The starting design is a 93-residue minibinder that lays two helices against its target, a winged helix-turn-helix transcriptional regulator from Actinomycetota.

Target sequence: MPDVFSALANPVRRQILAALRDGPRAVNDLASMFELGRPAVSEHLQVLRKAQLVREEPRGQQRFYHLEAVPLAEVDAWLHPFERYWRARMRDLGSVLDDLAADDAPAPTAASARPTTDIGKNTTA

Starting design: SDDDYPDLLAQVMHILAKMQSYYDEFLKVLAEFRAEERKFLALKNPSRKDTRDFKKLKRGYIKEMRAIYKELGKYFKRFLRKIGLVRVILYGN

Predicted complex (target, then binder):
């Protein structure tokens, strides 16, 4: 798991993984796509393989690399509760500010004012 | 910043910690305002000066909470961007 986050820190490696989403690719295809030399692509693929984000498939004298989606899906699943939690908190705080600001807006007409005994407080603008 | 951290997990954890810190600060400021609001609402015969002073105080608290919310929002956008890096690979969007 720590290797996954380290491997994902590099934008070229993320682009390589995205290119593998639609099917396996050989080193030559990846080198051509990213305008990189084969040694540079091979180094990236070794980092990804060590992180278990790709697997090798020998095909004659070539090696094809497949995306391993499970570790990424596990990271996404781990992050999802944080996203849900914080979306709700942002919405709640925004509502607090909206409600407070509405009370501070210029006084509405009497027909739209809430009936309160509080001084000048309005919940509608 | 995010770049001070060596991997995506460290970056995400830093962002989440900053978000929690700003959230807690917002709630503290809100609680202080609510305490002042209760004091004002407890006045039996508030004067025009009492009302004017309270409205000025309330605007100050709103301004402070908006500033905190803005900072929290910046970190929340950074958090969503980090999640997006993973999801683009998985789902293409």
């Amino acid at each position: 798991m720590p290797d996954v986050f380290s491997a994902l820190a590099n934008p070229v490696r993320r682009q390589i993984l995205a290119a593998l989403r639609d099917g396996p690719r050989a080193v030559n295809d990846l080198a051509s796509m990213f305008e990189l030399g084969r040694p540079a692509v091979s180094e990236h693929l070794q980092v990804l393989r060590k992180a278990q984000l790709v697997r090798e498939e020998p095909r004659g004298q070539q090696r094809f690399y497949h995306l391993e989606a499970v570790p990424l899906a596990e990271v996404d699943a781990w992050l999802h509760p944080f996203e849900r939690y914080w979306r709700a908190r942002m919405r709640d705080l925004g509502s607090v500010l909206d409600d407070l600001a509405a009370d501070d807006a210029p006084a509405p007409t009497a027909a739209s004012a809430r009936p309160t005994t509080d001084i000048g407080k309005n919940t509608t603008a | 910043s995010d770049d001070d951290y060596p991997d995506l997990l460290a970056q995400v954890m830093h962002i989440l910690a900053k978000m929690q810190s700003y959230y807690d600060e917002f709630l503290k400021v809100l609680a202080e305002f609510r305490a002042e609001e209760r004091k004002f609402l407890a006045l039996k015969n508030p004067s025009r000066k009492d009302t004017r002073d309270f409205k000025k105080l309330k605007r100050g608290y709103i301004k402070e909470m908006r500033a905190i919310y803005k900072e929290l929002g910046k970190y929340f956008k950074r958090f969503l961007r980090k999640i997006g890096l993973v999801r683009v690979i998985l789902y293409g969007n």

Both binder helices meet a largely hydrophobic helical stretch of the target, running from W78 to L100. Near the binder's N-terminus, D7, L8 and L9 gather around the target's F5. Near its C-terminus, the second helix reaches the target's L17, L72 and V75 and the acidic D76 and E83. All structures and binding effects here are computed, with none measured at the bench.

Each substitution is made in the binder and judged against the parent, meaning the best design so far.

The binder's L90 rests against the target's L72, A73 and D76. What does L90F do to the strength of the complex?

Prediction: It weakens it. The phenylalanine keeps the target's L72 and A73 and trades D76 for A69, while the binder's R87 gains a hydrogen bond to the target's H80. A rigid ring may fit this helix surface less well than leucine does.

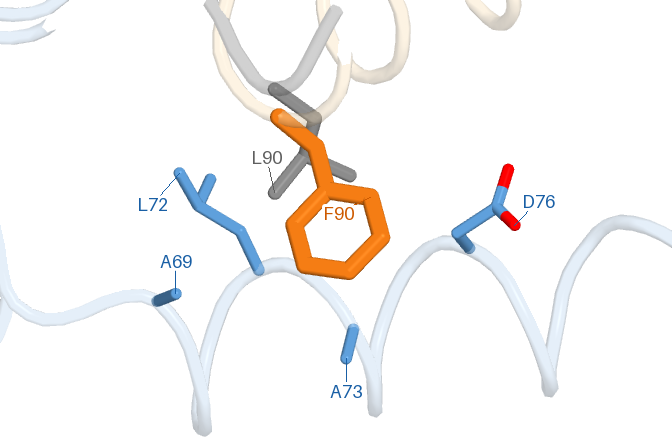
L90F beside the target's A69, L72, A73 and D76, with the old side chain gray, the new one orange and target residues blue. Each close-up shows one of several predicted models, with close polar atoms joined by dashes; the text goes by what most predictions agree on, which may be fewer bonds.

The binder's R59, in the second helix, only grazes the target's D104. Can you tell me whether R59Q improves affinity?

Prediction: No, affinity is steady. Glutamine forms a hydrogen bond to D104 but gives up the positive charge, plausibly an even exchange at the edge of the interface. The substitution is not kept.

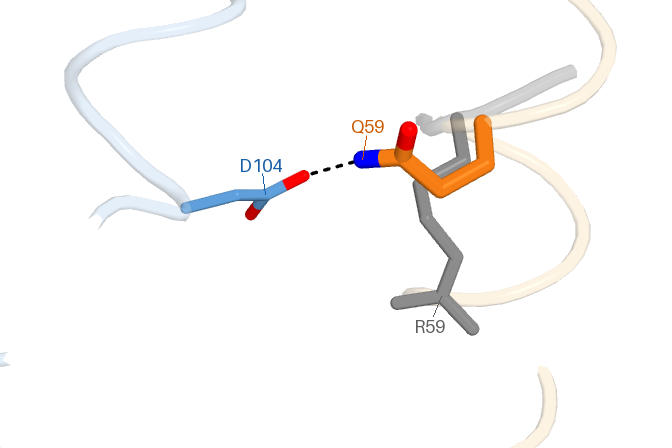
R59Q beside the target's D104.

The binder's R87 lies against the target's D76 and forms salt bridges with both D76 and E83. Does R87A hurt binding?

Prediction: Yes, it hurts binding. Alanine makes no lasting contact with the target, and nearby the binder's V86 exchanges the target's V75 for D76. The likely cost is the loss of a long, positively charged side chain that can reach both acids.

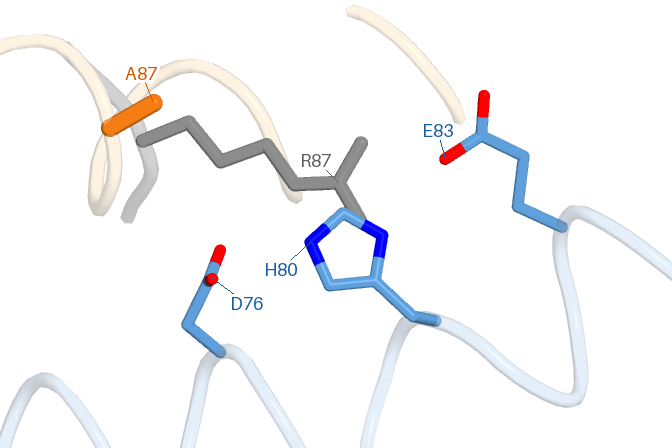
R87A with the target's D76, H80 and E83.

L90Y puts tyrosine where the binder's leucine meets the target's L72, A73 and D76. What is the net effect on binding?

Prediction: A net loss. Like phenylalanine, tyrosine touches the target's A69, L72 and A73 and lets go of D76. The shared pattern suggests that the ring is the difficulty, with or without a hydroxyl.

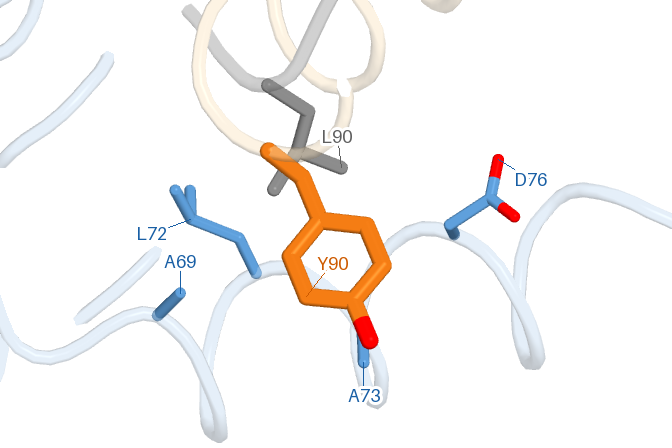
L90Y with the target's A69, L72, A73 and D76.

R87F replaces the arginine that bridges the target's D76 and E83 with a large nonpolar ring. True or false: compared with the parent, binding changes very little.

Prediction: False; binding deteriorates. The phenylalanine finds no stable partner on the target. Bulk apparently cannot stand in for charge opposite this acidic patch.

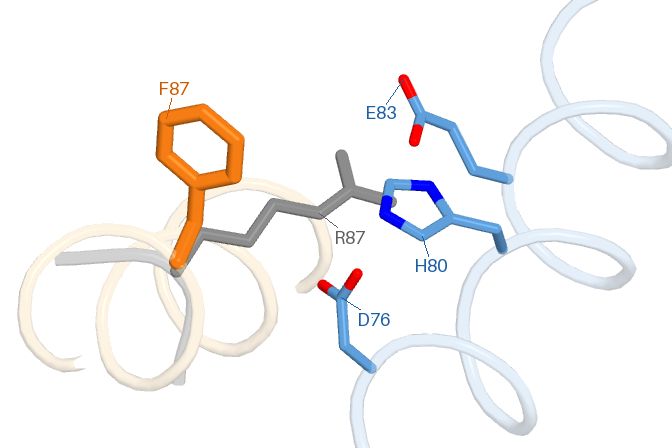
R87F with the target's D76, H80 and E83.

L90D swaps the leucine beside the target's L72, A73 and D76 for a short acid. What does that do to the strength of the complex?

Prediction: It weakens it. The leucine's packing disappears, and the new carboxylate sits close to the target's D76. Elsewhere, the binder's D7 comes near the target's D3. Lost hydrophobic contact and repulsion between like charges probably both contribute.

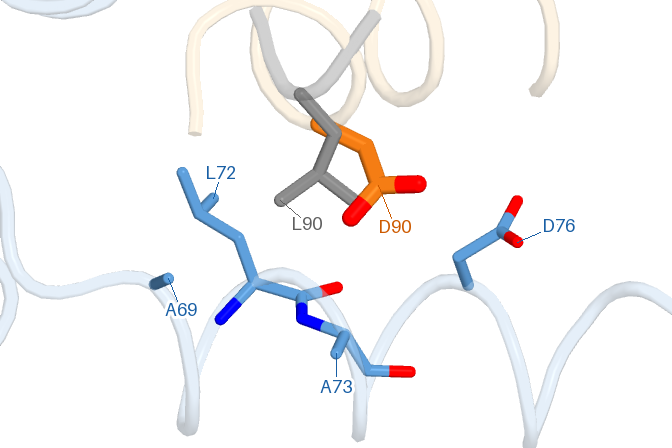
L90D with the target's A69, L72, A73 and D76.

R87Y exchanges the arginine paired with the target's D76 and E83 for a ring that can donate a hydrogen bond. Would you say that it improves affinity?

Prediction: No, affinity drops. Tyrosine merely brushes D76, and the salt bridges are gone. Alanine, phenylalanine and tyrosine differ in size and polarity but are all neutral, which points to arginine's charge and reach as the missing features.

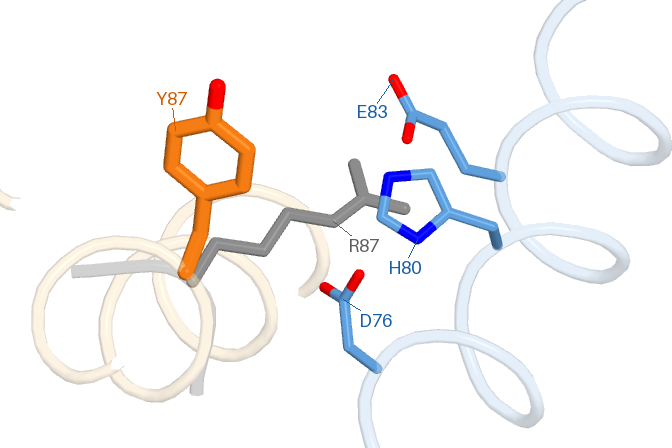
R87Y with the target's D76, H80 and E83.

The binder's V88 hydrogen-bonds through its backbone to the target's R21. Does V88F hurt binding?

Prediction: No, binding is essentially unchanged. The backbone bond survives, as it needs no particular side chain, and the ring adds a contact with the target's A18. That extra surface seems to be worth little, and the starting design remains the parent.

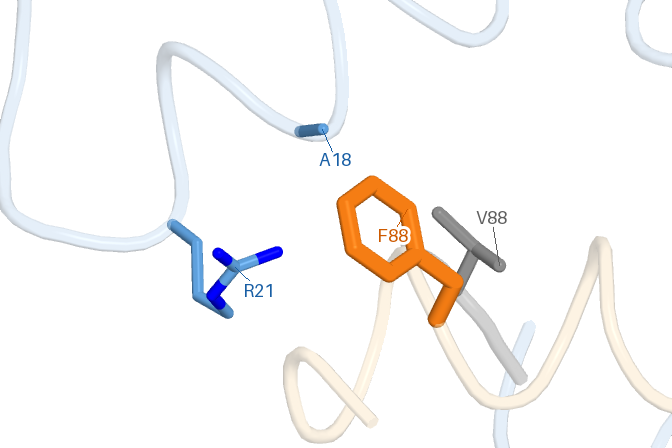
V88F with the target's A18 and R21.

The binder's L9, early in the first helix, leans on the target's F5 and W78. What is the net effect on binding when L9G removes its side chain?

Prediction: A net gain, and this design becomes the parent. Glycine hardly touches F5, but the binder's V12 now settles against the target's W78 and L79. Removing the leucine may let the helix sit closer, although the contacts alone do not establish why the trade pays.

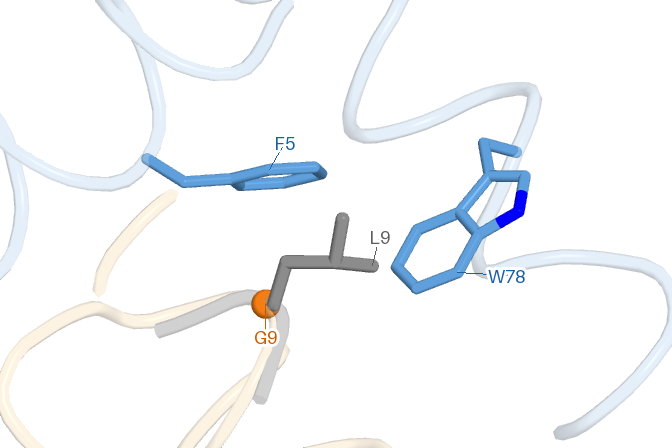
L9G with the target's F5 and W78.

In this parent, the binder's V86 nestles against the target's L72 and V75. True or false: V86A changes binding very little.

Prediction: False; binding deteriorates sharply. Alanine keeps L72 but loses V75. The first helix is affected too: the binder's V12 and M13 lose the target's W78, and V12 also loses L79. New contacts from the binder's Y5 to the target's A9, N10 and P11 do not make up for this. Valine seems to fill a space that supports the packing of both helices.

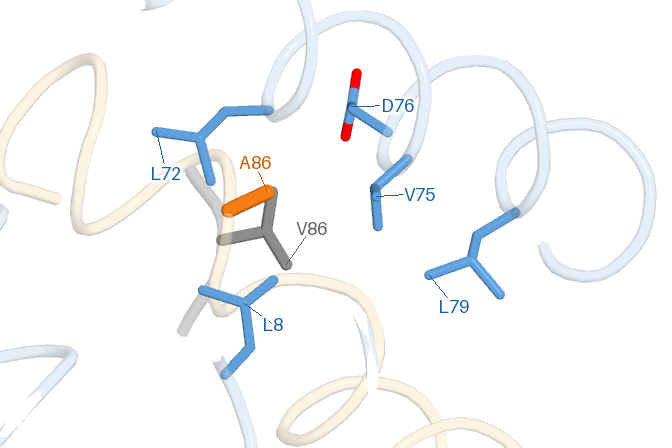
V86A with the target's L8, L72, V75, D76 and L79.

The binder's D7, in the loop before the first helix, lies against the target's F5 and S6. D7E keeps the charge and lengthens the side chain by one carbon. What does it do to the strength of the complex?

Prediction: It weakens it. Glutamate only skims the target's D3, and the binder's neighboring L8 loses both its backbone hydrogen bond with F5 and its contact with the target's own L8. New contacts appear, including a hydrogen bond from the binder's Q11 to the target's D3, but the shorter aspartate probably positions this segment better.

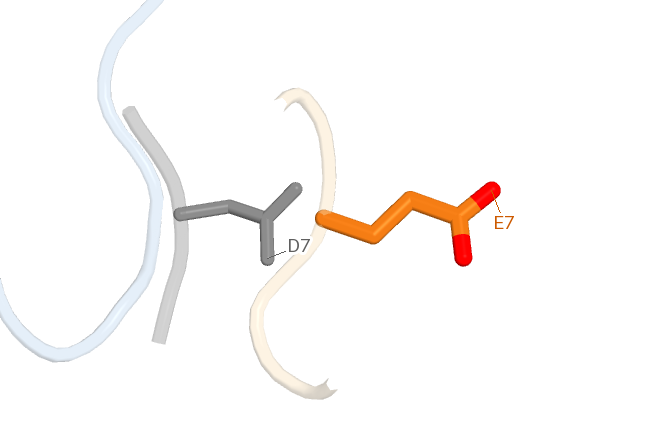
D7E, with the old binder laid onto the new pose and no target residue near enough to draw.

The binder's F79, within the second helix, presses against the target's F82 and E83. Can you tell me whether F79P improves affinity?

Prediction: No, affinity drops steeply. Proline holds no lasting contact with the target. It also lacks the backbone hydrogen needed for helical bonding, so the damage may combine a missing aromatic surface with a strained helix.

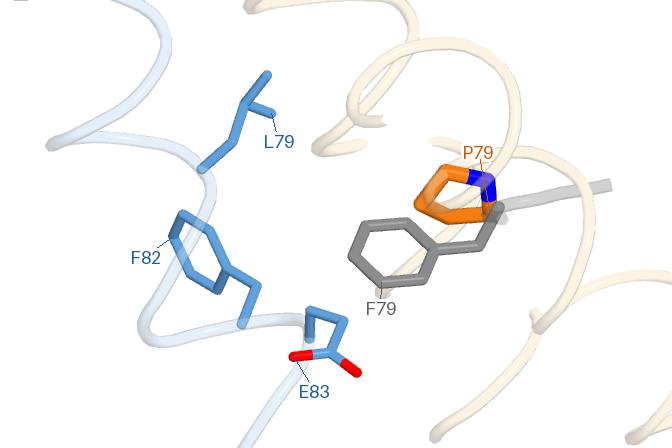
F79P with the target's L79, F82 and E83.

D7N keeps roughly the shape of the aspartate beside the target's F5 and S6 but removes its charge. Does it hurt binding?

Prediction: Yes, it hurts binding. The binder shifts on the target, leaving asparagine in glancing contact with the target's P2 and D3. The backbone bond between the binder's L8 and the target's F5 is lost again. Taken with D7E, this suggests that both length and charge matter at position 7.

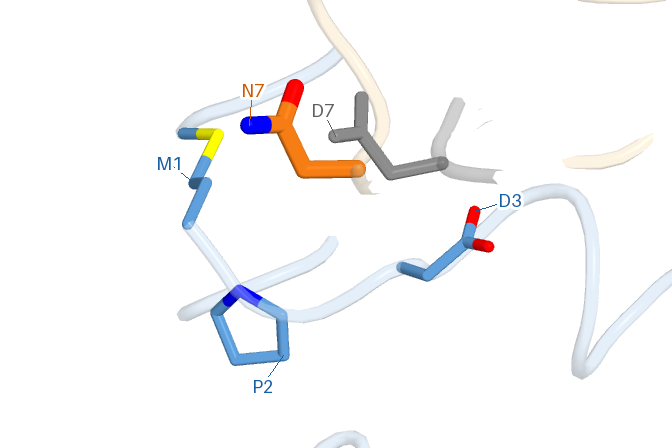
D7N with the target's M1, P2 and D3, the old binder laid onto the new pose.

The binder's L8 touches the target's F5 and L8, besides making that backbone bond. What is the net effect on binding when the parent is altered to give the L8F variant?

Prediction: A net gain, so the parent now carries L8F/L9G. Phenylalanine preserves these interactions and extends to the target's V75 and L79, apparently filling a hydrophobic pocket more completely. The binder's N-terminal loop also engages, with D2 forming a salt bridge to the target's R13 and Y5 meeting the target's A9 and N10.

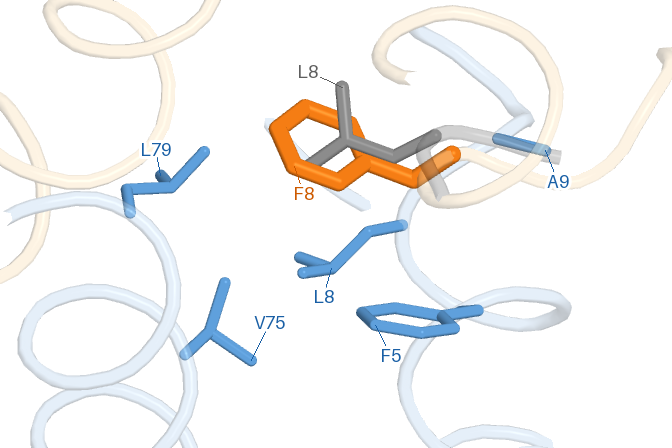
L8F with the target's F5, L8, A9, V75 and L79.

The binder's I89 sits among the target's R14, L17, A18, L67 and L72. True or false: I89V, which trims a single carbon, changes binding very little.

Prediction: False; binding deteriorates. Valine no longer reaches R14, though it keeps the other neighbors. This pocket seems to need the full length of isoleucine.

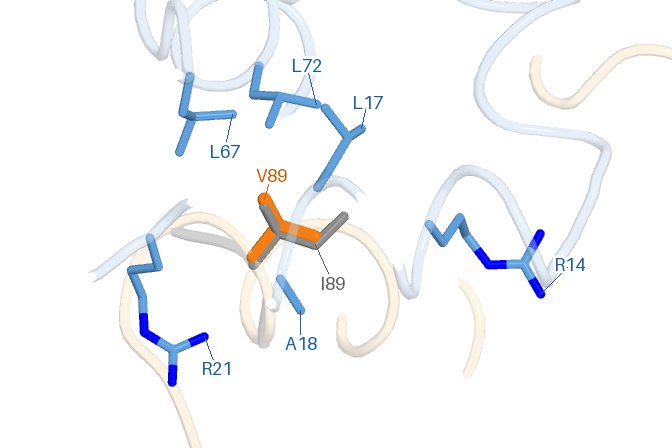
I89V with the target's R14, L17, A18, R21, L67 and L72.

The binder's L27, in the first helix, contacts I119 in a loop near the target's C-terminus. What does L27M do to the strength of the complex?

Prediction: Nothing notable. Methionine leaves I119 and comes just within reach of the target's L93, which suggests that the loop contact contributes little. The parent keeps its leucine.

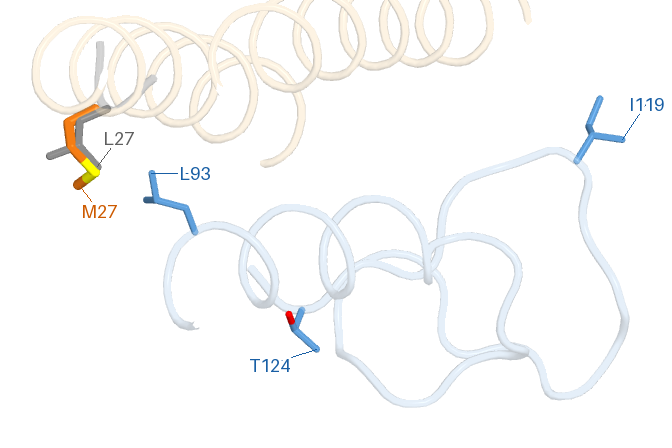
L27M with the target's L93, I119 and T124.

The binder's Y69 lies across the target's M90, L93, G94 and L97 and hydrogen-bonds to the backbone of M90. Would you say that Y69E improves affinity?

Prediction: No, affinity is steady, and the parent stands. Glutamate retains only L97, while the binder's L72 picks up the target's W86. The contacts do not explain why losing so much costs so little.

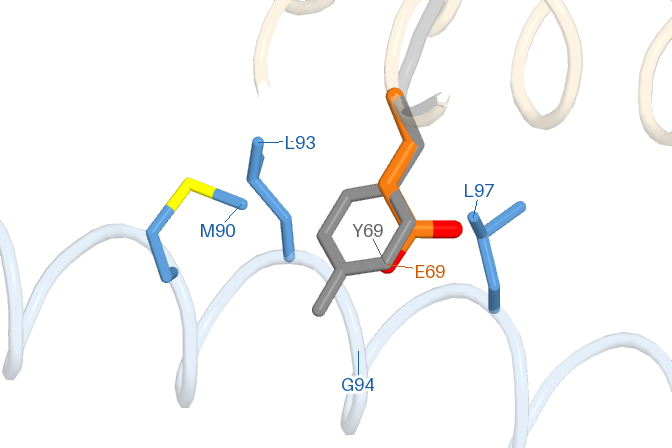
Y69E with the target's M90, L93, G94 and L97.

The best design overall is L8F/L9G. It is predicted to bind far better than the starting design, and its interface is modelled with confidence.

Final design: SDDDYPDFGAQVMHILAKMQSYYDEFLKVLAEFRAEERKFLALKNPSRKDTRDFKKLKRGYIKEMRAIYKELGKYFKRFLRKIGLVRVILYGN

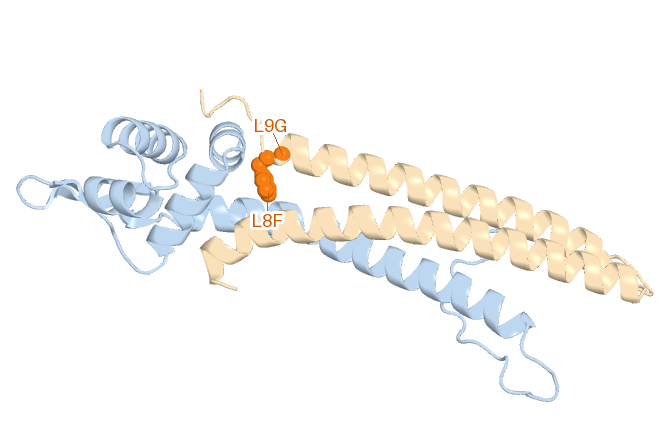
The whole final complex, with the target pale blue, the binder pale orange and the side chains changed by L8F/L9G as orange spheres.

What, then, does this target want from a binder? The predictions favor close hydrophobic packing around the target's F5, V75, W78 and L79. On the binder, that means phenylalanine at position 8, glycine in preference to leucine at 9, and aspartate at 7, which appears to support the backbone bond to the target's F5. Farther along, binder residues such as Y23, F26 and F76 cover the target's helix from W86 to L97, though their individual worth is untested.

In the binder's second helix, the predictions favor phenylalanine at 79, valine at 86, isoleucine at 89 and leucine at 90, with arginine at 87 facing the target's D76 and E83. Binder positions 27, 59, 69 and 88 tolerate the substitutions tried, without predicted gain. The changes to avoid are above all proline at 79 and alanine at 86, followed by a neutral residue at 87, a shorter one at 89, a ring or an acid at 90, and even close relatives of aspartate at 7.